Target, a bacterial nucleotidyltransferase domain-containing protein: MIKGISEKEEKIIKNILAKYPYDFYAYGSRVKGDFTRASDLDILLMSDGEILQSDIEKIKNEFNESKVPYRVNISRRDKMEDYFFKLIEADLVKV

Starting nanobody: QVQLVESGGGSVQAGGSLRLSCAASGSTSGLLMVGWFRQAPGKEREGVAALKVSDGRTYYANSVKGRFTVSLDNAKNTVYLQMNSLKPEDTALYYCAARFNIVDRLGLSYEETYWGQGTQVTVSA

Modelled complex:
């Protein structure tokens, strides 16, 4: 469950992400821990197939143009070392 | 280029405490996460603790929860690991790591991890 987002914001987020052939997971303070209304939304992108950096840039731009009022950060699982991933793995919530 | 230099390792008796420091030199623009990792002889490297820079969220391996605390001092560009109630199984070479978002000259962004050389922690029974 992503904390501190409205149903309207959640729908926007899911509609943007659904355009792409990736799995997306939230983590960080909005999933567990203390967050503020200004807190970033941290997303980890996963795929069994090829991840295109151009898609990530498009997603970031769509969020910048949307009414979602906080920054959405996107990290790639395929660029994250396993030992970093294992630390955050239990916090992941599928978006 | 970012360089990471660990310090604060040493020998301590079980139940003791140590504080590790990791000083970053160079630009910290784009810093995403900082963390501590360890490797005991004959074992694979494992994550110990990490801190997400954007919101301060901390993460800990189950084996160290409640005993270790990771923190970041932005003014000093220094990451700390406070290790309390140390056990012999905490004996390892401890590494600092930092993940950055790097923007190249063409404006494309990449994530990259930089590692320190490690500092030895030895906990005797």
């Amino acid at each position: 469950m992503i904390k501190g987002i409205s149903e309207k914001e959640e729908k926007i987020i899911k509609n943007i992400l659904a355009k792409y052939p990736y799995d997306f997971y939230a983590y960080g303070s909005r999933v567990k821990g203390d967050f503020t209304r200004a807190s970033d939304l941290d997303i980890l992108l996963m795929s069994d197939g090829e991840i295109l950096q151009s898609d990530i840039e498009k997603i970031k731009n769509e969020f910048n143009e949307s009414k979602v009022p906080y920054r959405v950060n996107i990290s790639r699982r395929d660029k994250m070392e396993d030992y970093f991933f294992k630390l955050i793995e239990a916090d992941l919530v599928k978006v | 280029q970012v360089q990471l230099v660990e310090s604060g390792g040493g020998s301590v008796q079980a139940g003791g405490s140590l504080r590790l420091s990791c000083a970053a030199s160079g630009s910290t623009s784009g810093l995403l996460m900082v963390g501590w990792f360890r490797q005991a002889p004959g074992k694979e490297r494992e994550g110990v603790a990490a801190l997400k820079v954007s919101d301060g969220r901390t993460y800990y391996a189950n084996s160290v929860k409640g005993r270790f605390t990771v923190s970041l001092d932005n003014a000093k560009n220094t990451v700390y690991l406070q290790m309390n109630s140390l056990k012999p199984e905490d004996t390892a070479l401890y590494y600092c790591a930092a993940r950055f978002n790097i923007v190249d000259r063409l404006g494309l962004s990449y994530e990259e991890t930089y590692w320190g050389q490690g500092t030895q922690v030895t906990v005797s029974a």

The site spans target helices (including E57, K60, Y83, F84, L87 and D91), strands (D42 and N73 to R76) and loops (including Y27 to S29, K32, M80 and E81). Numbering runs sequentially along each chain, with no antibody scheme. Nothing here is measured in a lab: the structures and the score behind each outcome are computed. Every variant edits the running best, initially the starting nanobody.

What does A50→P + Y59→M in CDR2 + S109→T in CDR3 do?

Prediction: The variant is predicted to bind far worse, and no reliable pose emerges. Y59 had hydrogen-bonded to the target's G28 backbone and rested against its L87, I88 and D91. Methionine lacks both ring and hydroxyl, though proline could also distort the binder's strand.

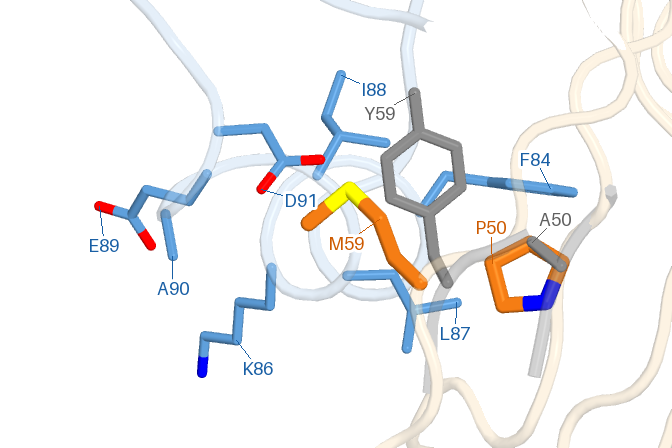
Y59→M and A50→P overlaid on the earlier pose near target L87, I88 and D91, with old side chains gray, new ones orange and target residues blue. Throughout, dashed lines are the polar contacts of just the one model drawn; the text follows the consensus of the predictions, so the two can differ.

What about M33→S in CDR1 + Y59→F + T113→S in CDR3?

Prediction: Predicted binding is far weaker, and the pose is uncertain. Each edit trims an interface residue: M33 covered target F84, T113 hydrogen-bonded to target E81, and Y59 loses its hydroxyl. Any of these could matter.

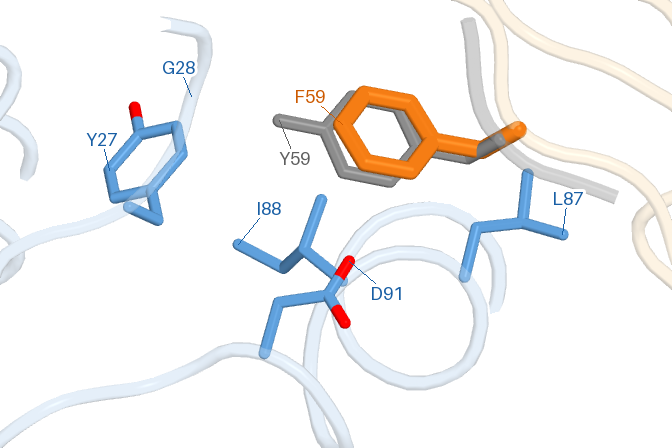
Y59→F beside target G28, L87, I88 and D91.

How does N101→D + L108→R + E111→Q, all in CDR3, fare?

Prediction: The score is about the same, so the running best stays. Q111 keeps the glutamate's hydrogen bond to target S75, which needs no charge. D101 and R108 only graze target K60 and E57, respectively.

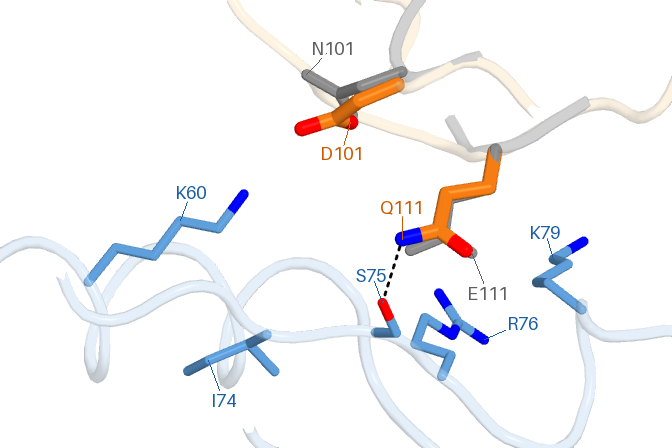
E111→Q and N101→D near target K60 and S75.

What follows from A50→F + S54→G + R57→H in CDR2?

Prediction: The variant is far inferior by the score and has no dependable pose. R57 had formed a salt bridge with target D91. Phenylalanine may crowd target L87, which A50 only brushed, and glycine may loosen the loop.

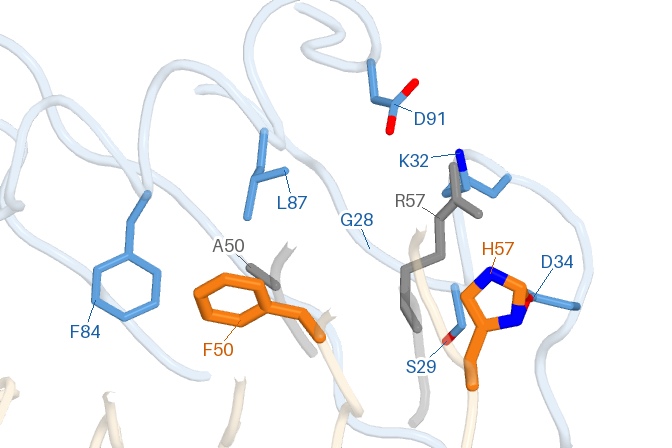
R57→H and A50→F near target K32, L87 and D91.

What happens with R99→F + N101→D + S109→T in CDR3?

Prediction: Predicted binding is essentially unchanged, and nothing is kept. F99 lies against target K79, M80 and F84, giving up the arginine's salt bridge to target E81. D101 pairs with target K60, which T109 also hydrogen-bonds. Gains and losses may cancel.

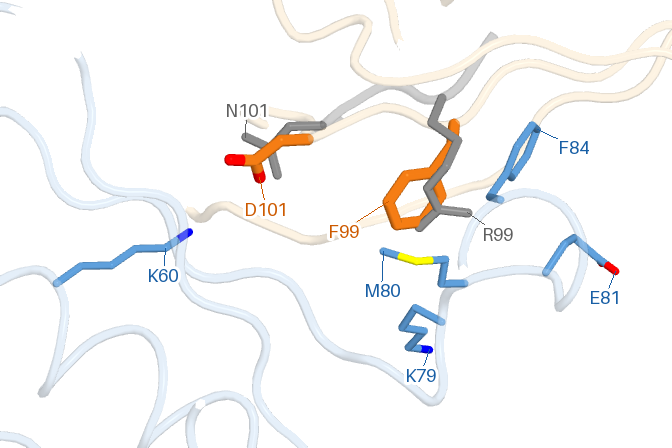
R99→F and N101→D with target K60, K79, M80 and F84.

And A50→H + K52→R in CDR2?

Prediction: This pair is predicted to destabilize the complex, leaving its pose unresolved. K52 had touched target Y27 and paired with target D42. Arginine preserves the charge, so added bulk at either position is a plausible cause.

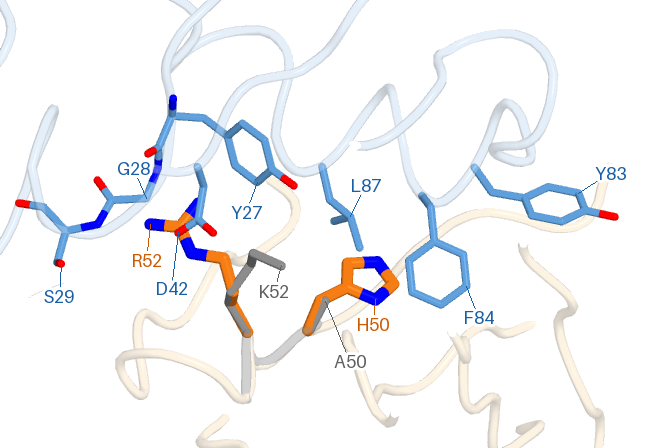
K52→R and A50→H overlaid on the earlier pose near target Y27, D42 and L87.

How does S54→W + R57→K + R99→A compare?

Prediction: It is predicted to bind worse, with no trustworthy pose. Tryptophan may not fit where S54 skimmed target D40, D42 and N73. Alanine is also too short to cover target M80 and F84 as R99 did.

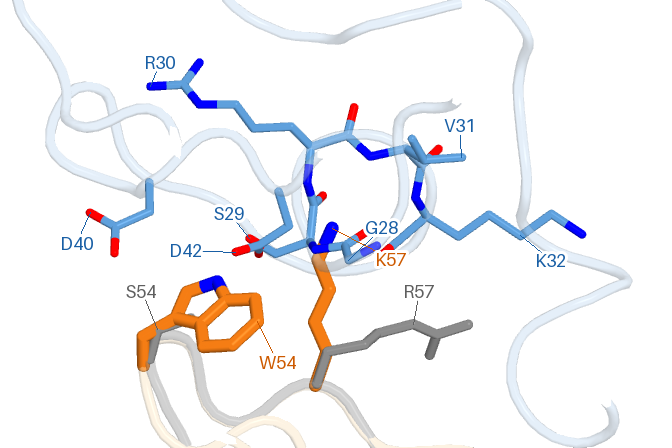
S54→W and R57→K overlaid on the earlier pose near target K32, D40 and D42.

What does R57→T + N101→D do?

Prediction: Predicted binding is stronger, and this becomes the running best. T57 gives up the salt bridge to target D91 but hydrogen-bonds to the target's S29 backbone. Binder T58 and Y59 now engage target K32, perhaps because a short, neutral neighbor lets them approach this lysine. D101 has no steady contact, which points to T57 without proving it.

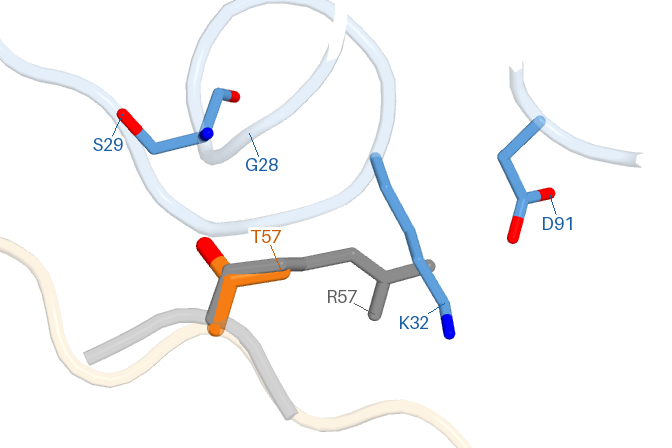
R57→T among target G28, S29, K32 and D91.

What comes of A50→G + T58→V + Y59→W in CDR2?

Prediction: The variant is inferior by the score. W59 touches target Y27 and hydrogen-bonds to target D91, but the bond to the target's G28 backbone disappears. So does position 58's backbone bond to target K32, while G50 loses its light touch on target F84.

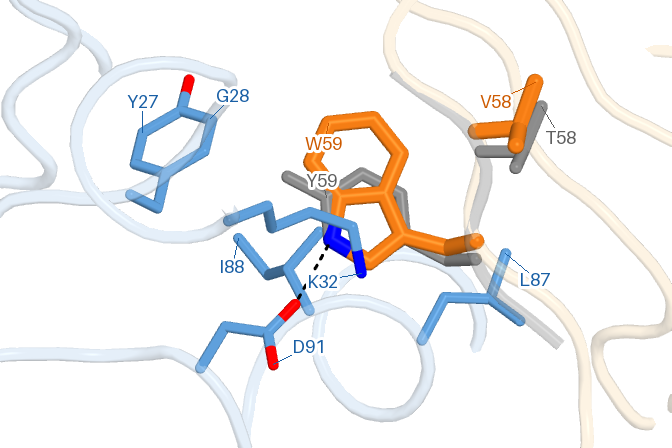
Y59→W and T58→V near target G28, K32 and D91.

What about D55→L + T58→S + Y59→F in the same loop?

Prediction: These edits are predicted to destabilize the complex greatly, and no pose is convincing. Leucine removes a like-charge approach to target D42, but cannot reproduce the aspartate's hydrogen bonding to target S29. F59 again lacks the hydroxyl that probably anchors tyrosine to target G28.

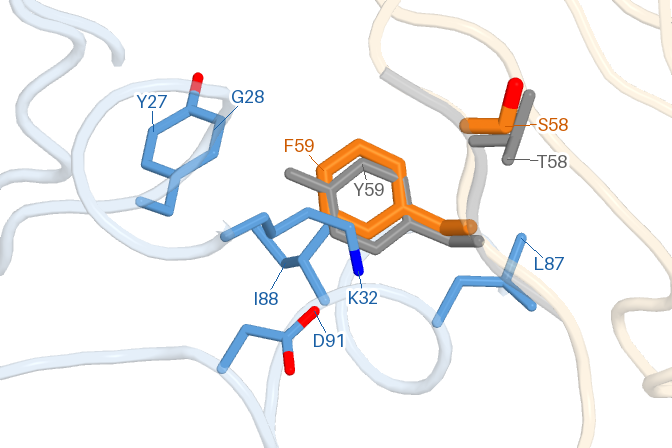
Y59→F and T58→S near target G28, K32 and L87.

How does K52→I + R99→F + E111→Q fare?

Prediction: The variant is predicted to bind better and takes over as the running best. I52 stays against target Y27, and F99 rests on target S75, K79 and M80, although their salt bridges to target D42 and E81 are gone. Q111 hydrogen-bonds to the backbone of target I74 and R76; unlike glutamate, its amide can donate as well as accept. F99 and Q111 each appeared earlier in variants with no gain, so the combination or I52 may matter.

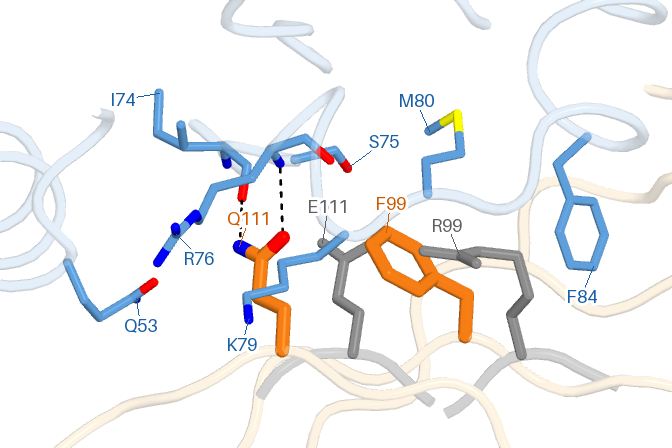
R99→F and E111→Q against target I74, S75, R76, K79 and M80.

What follows from M33→H + T57→K + Q111→Y?

Prediction: Predicted binding is much weaker. Y111 keeps the bond to target I74 but loses the one to target R76. K57 loses the bond to target S29 and puts positive charge beside target K32, which binder T58 and Y59 no longer engage. H33 gains a hydrogen bond to target Y27, apparently too little to compensate.

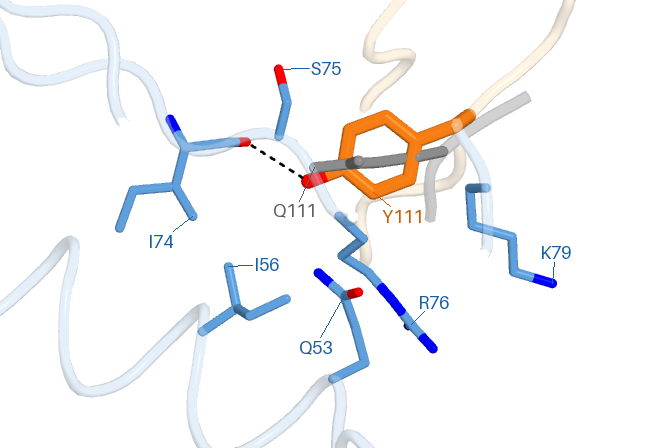
Q111→Y beside target I74, S75, R76 and K79.

And V53→A in CDR2 + V103→R + S109→T in CDR3?

Prediction: This variant is superior by the score and becomes the running best. T109 keeps a hydrogen bond to target E57 and now nestles against it, but loses the bond to target Q53. Binder L32 shifts from target N73 to S75, and binder M33 reaches target M80. Neither A53 nor R103 steadily touches the target, so contacts explain the gain only partly.

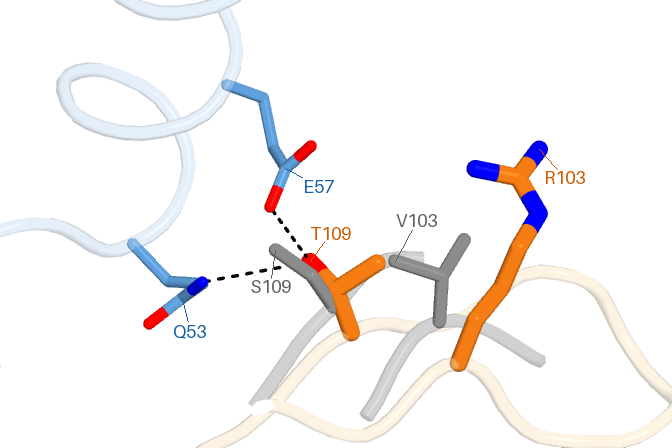
S109→T and V103→R, shown with target Q53 and E57.

What does S54→T + Y59→W do?

Prediction: It is predicted to bind far worse. T54 keeps the serine's hydrogen bond to target D42 but leaves target D40. W59 retains only target L87 among the tyrosine's partners, suggesting that the larger ring fits poorly.

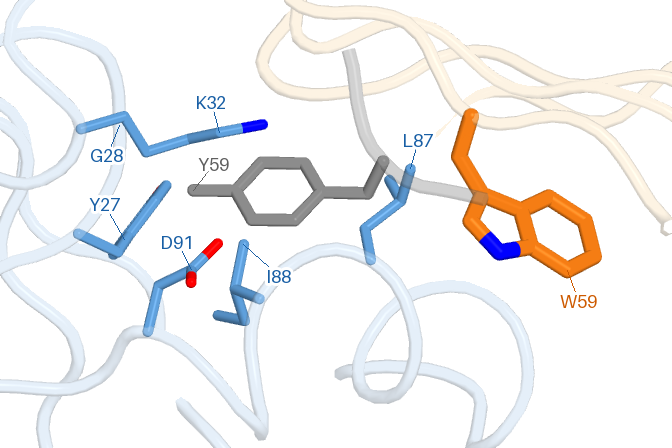
Y59→W near target G28, K32, L87 and I88.

What if D101→N + Q111→E restores two starting residues?

Prediction: The result is far inferior by the score. N101 loses the aspartate's salt bridge to target K60, and E111 loses the bond to the target's I74 backbone. The opposite edits were part of an earlier variant that changed little, so their value seems to depend on the surrounding residues.

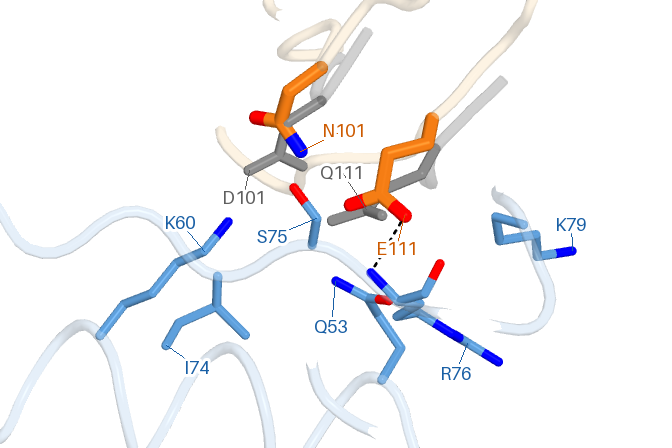
Q111→E and D101→N near target K60, I74 and R76.

How does L32→V in CDR1 + Y59→W compare?

Prediction: Predicted binding falls sharply. The shorter V32 hardly reaches target S75, where leucine sat. W59 makes broad contact and bonds to target D91, yet once more lacks the bond to target G28, a loss common to every tryptophan variant here.

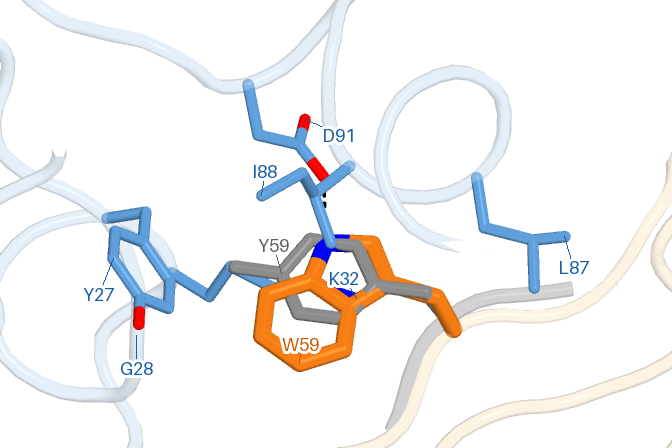
Y59→W among target Y27, G28, K32 and D91.

What happens with M33→F + A50→V + D101→I?

Prediction: The edits are predicted to destabilize the complex substantially. F33 keeps target Y27 and M80 but loses F84, perhaps because a ring adapts less readily than methionine. V50 adds contact with target L87, while I101 forfeits the salt bridge to target K60.

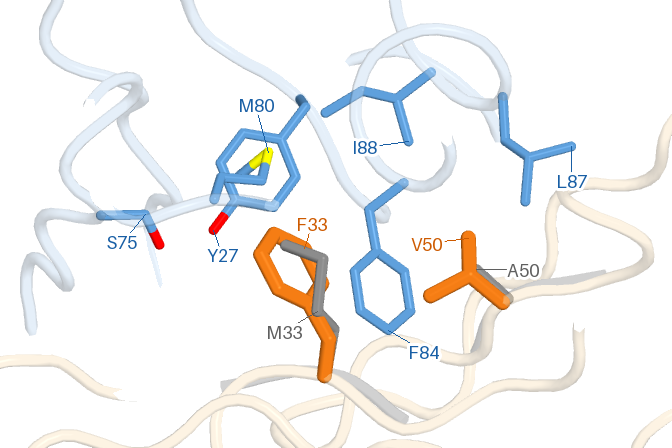
M33→F and A50→V near target Y27, M80, F84 and L87.

The best design overall carries K52→I + V53→A + R57→T + R99→F + N101→D + V103→R + S109→T + Q111 in place of E111. It is predicted to bind far better than the start, with a confidently modelled interface.

Its sequence: QVQLVESGGGSVQAGGSLRLSCAASGSTSGLLMVGWFRQAPGKEREGVAALIASDGTTYYANSVKGRFTVSLDNAKNTVYLQMNSLKPEDTALYYCAAFFDIRDRLGLTYQETYWGQGTQVTVSA

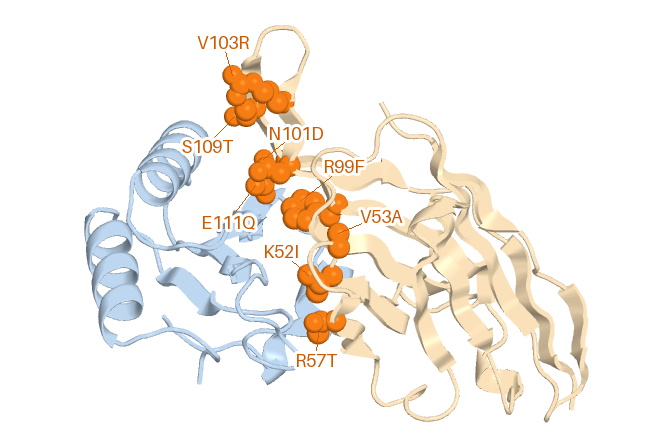
The final complex, with the target pale blue, the binder pale orange and side chains that differ from the start as orange spheres.

What does this target want from a binder? Since edits always came in groups, the preferences at single positions are inferences.

In CDR2, the predictions favor tyrosine at 59, bonding to target G28 while covering target L87 and I88. Around it they favor short polar residues: S54 for target D42, D55 and T57 for target S29, and T58 for target K32. Nonpolar I52 suits target Y27.

The target's hydrophobic patch of M80, Y83 and F84 is best served in these models by flexible M33, small A50 and aromatic F99, supported by framework F37 and W115. Elsewhere, the predictions favor L32 against target S75, an amide at 111 for the target's I74 and R76 backbone, an acid at 101 for target K60, and threonine at 109 for target E57.

They argue against replacing Y59, A50 or M33, since every variant that did so scored lower, and against lysine at 57 beside target K32. Salt bridges need not all be preserved: the best design gives up those to target D42, E81 and D91, relying more on nonpolar contact and hydrogen bonds to the target's backbone.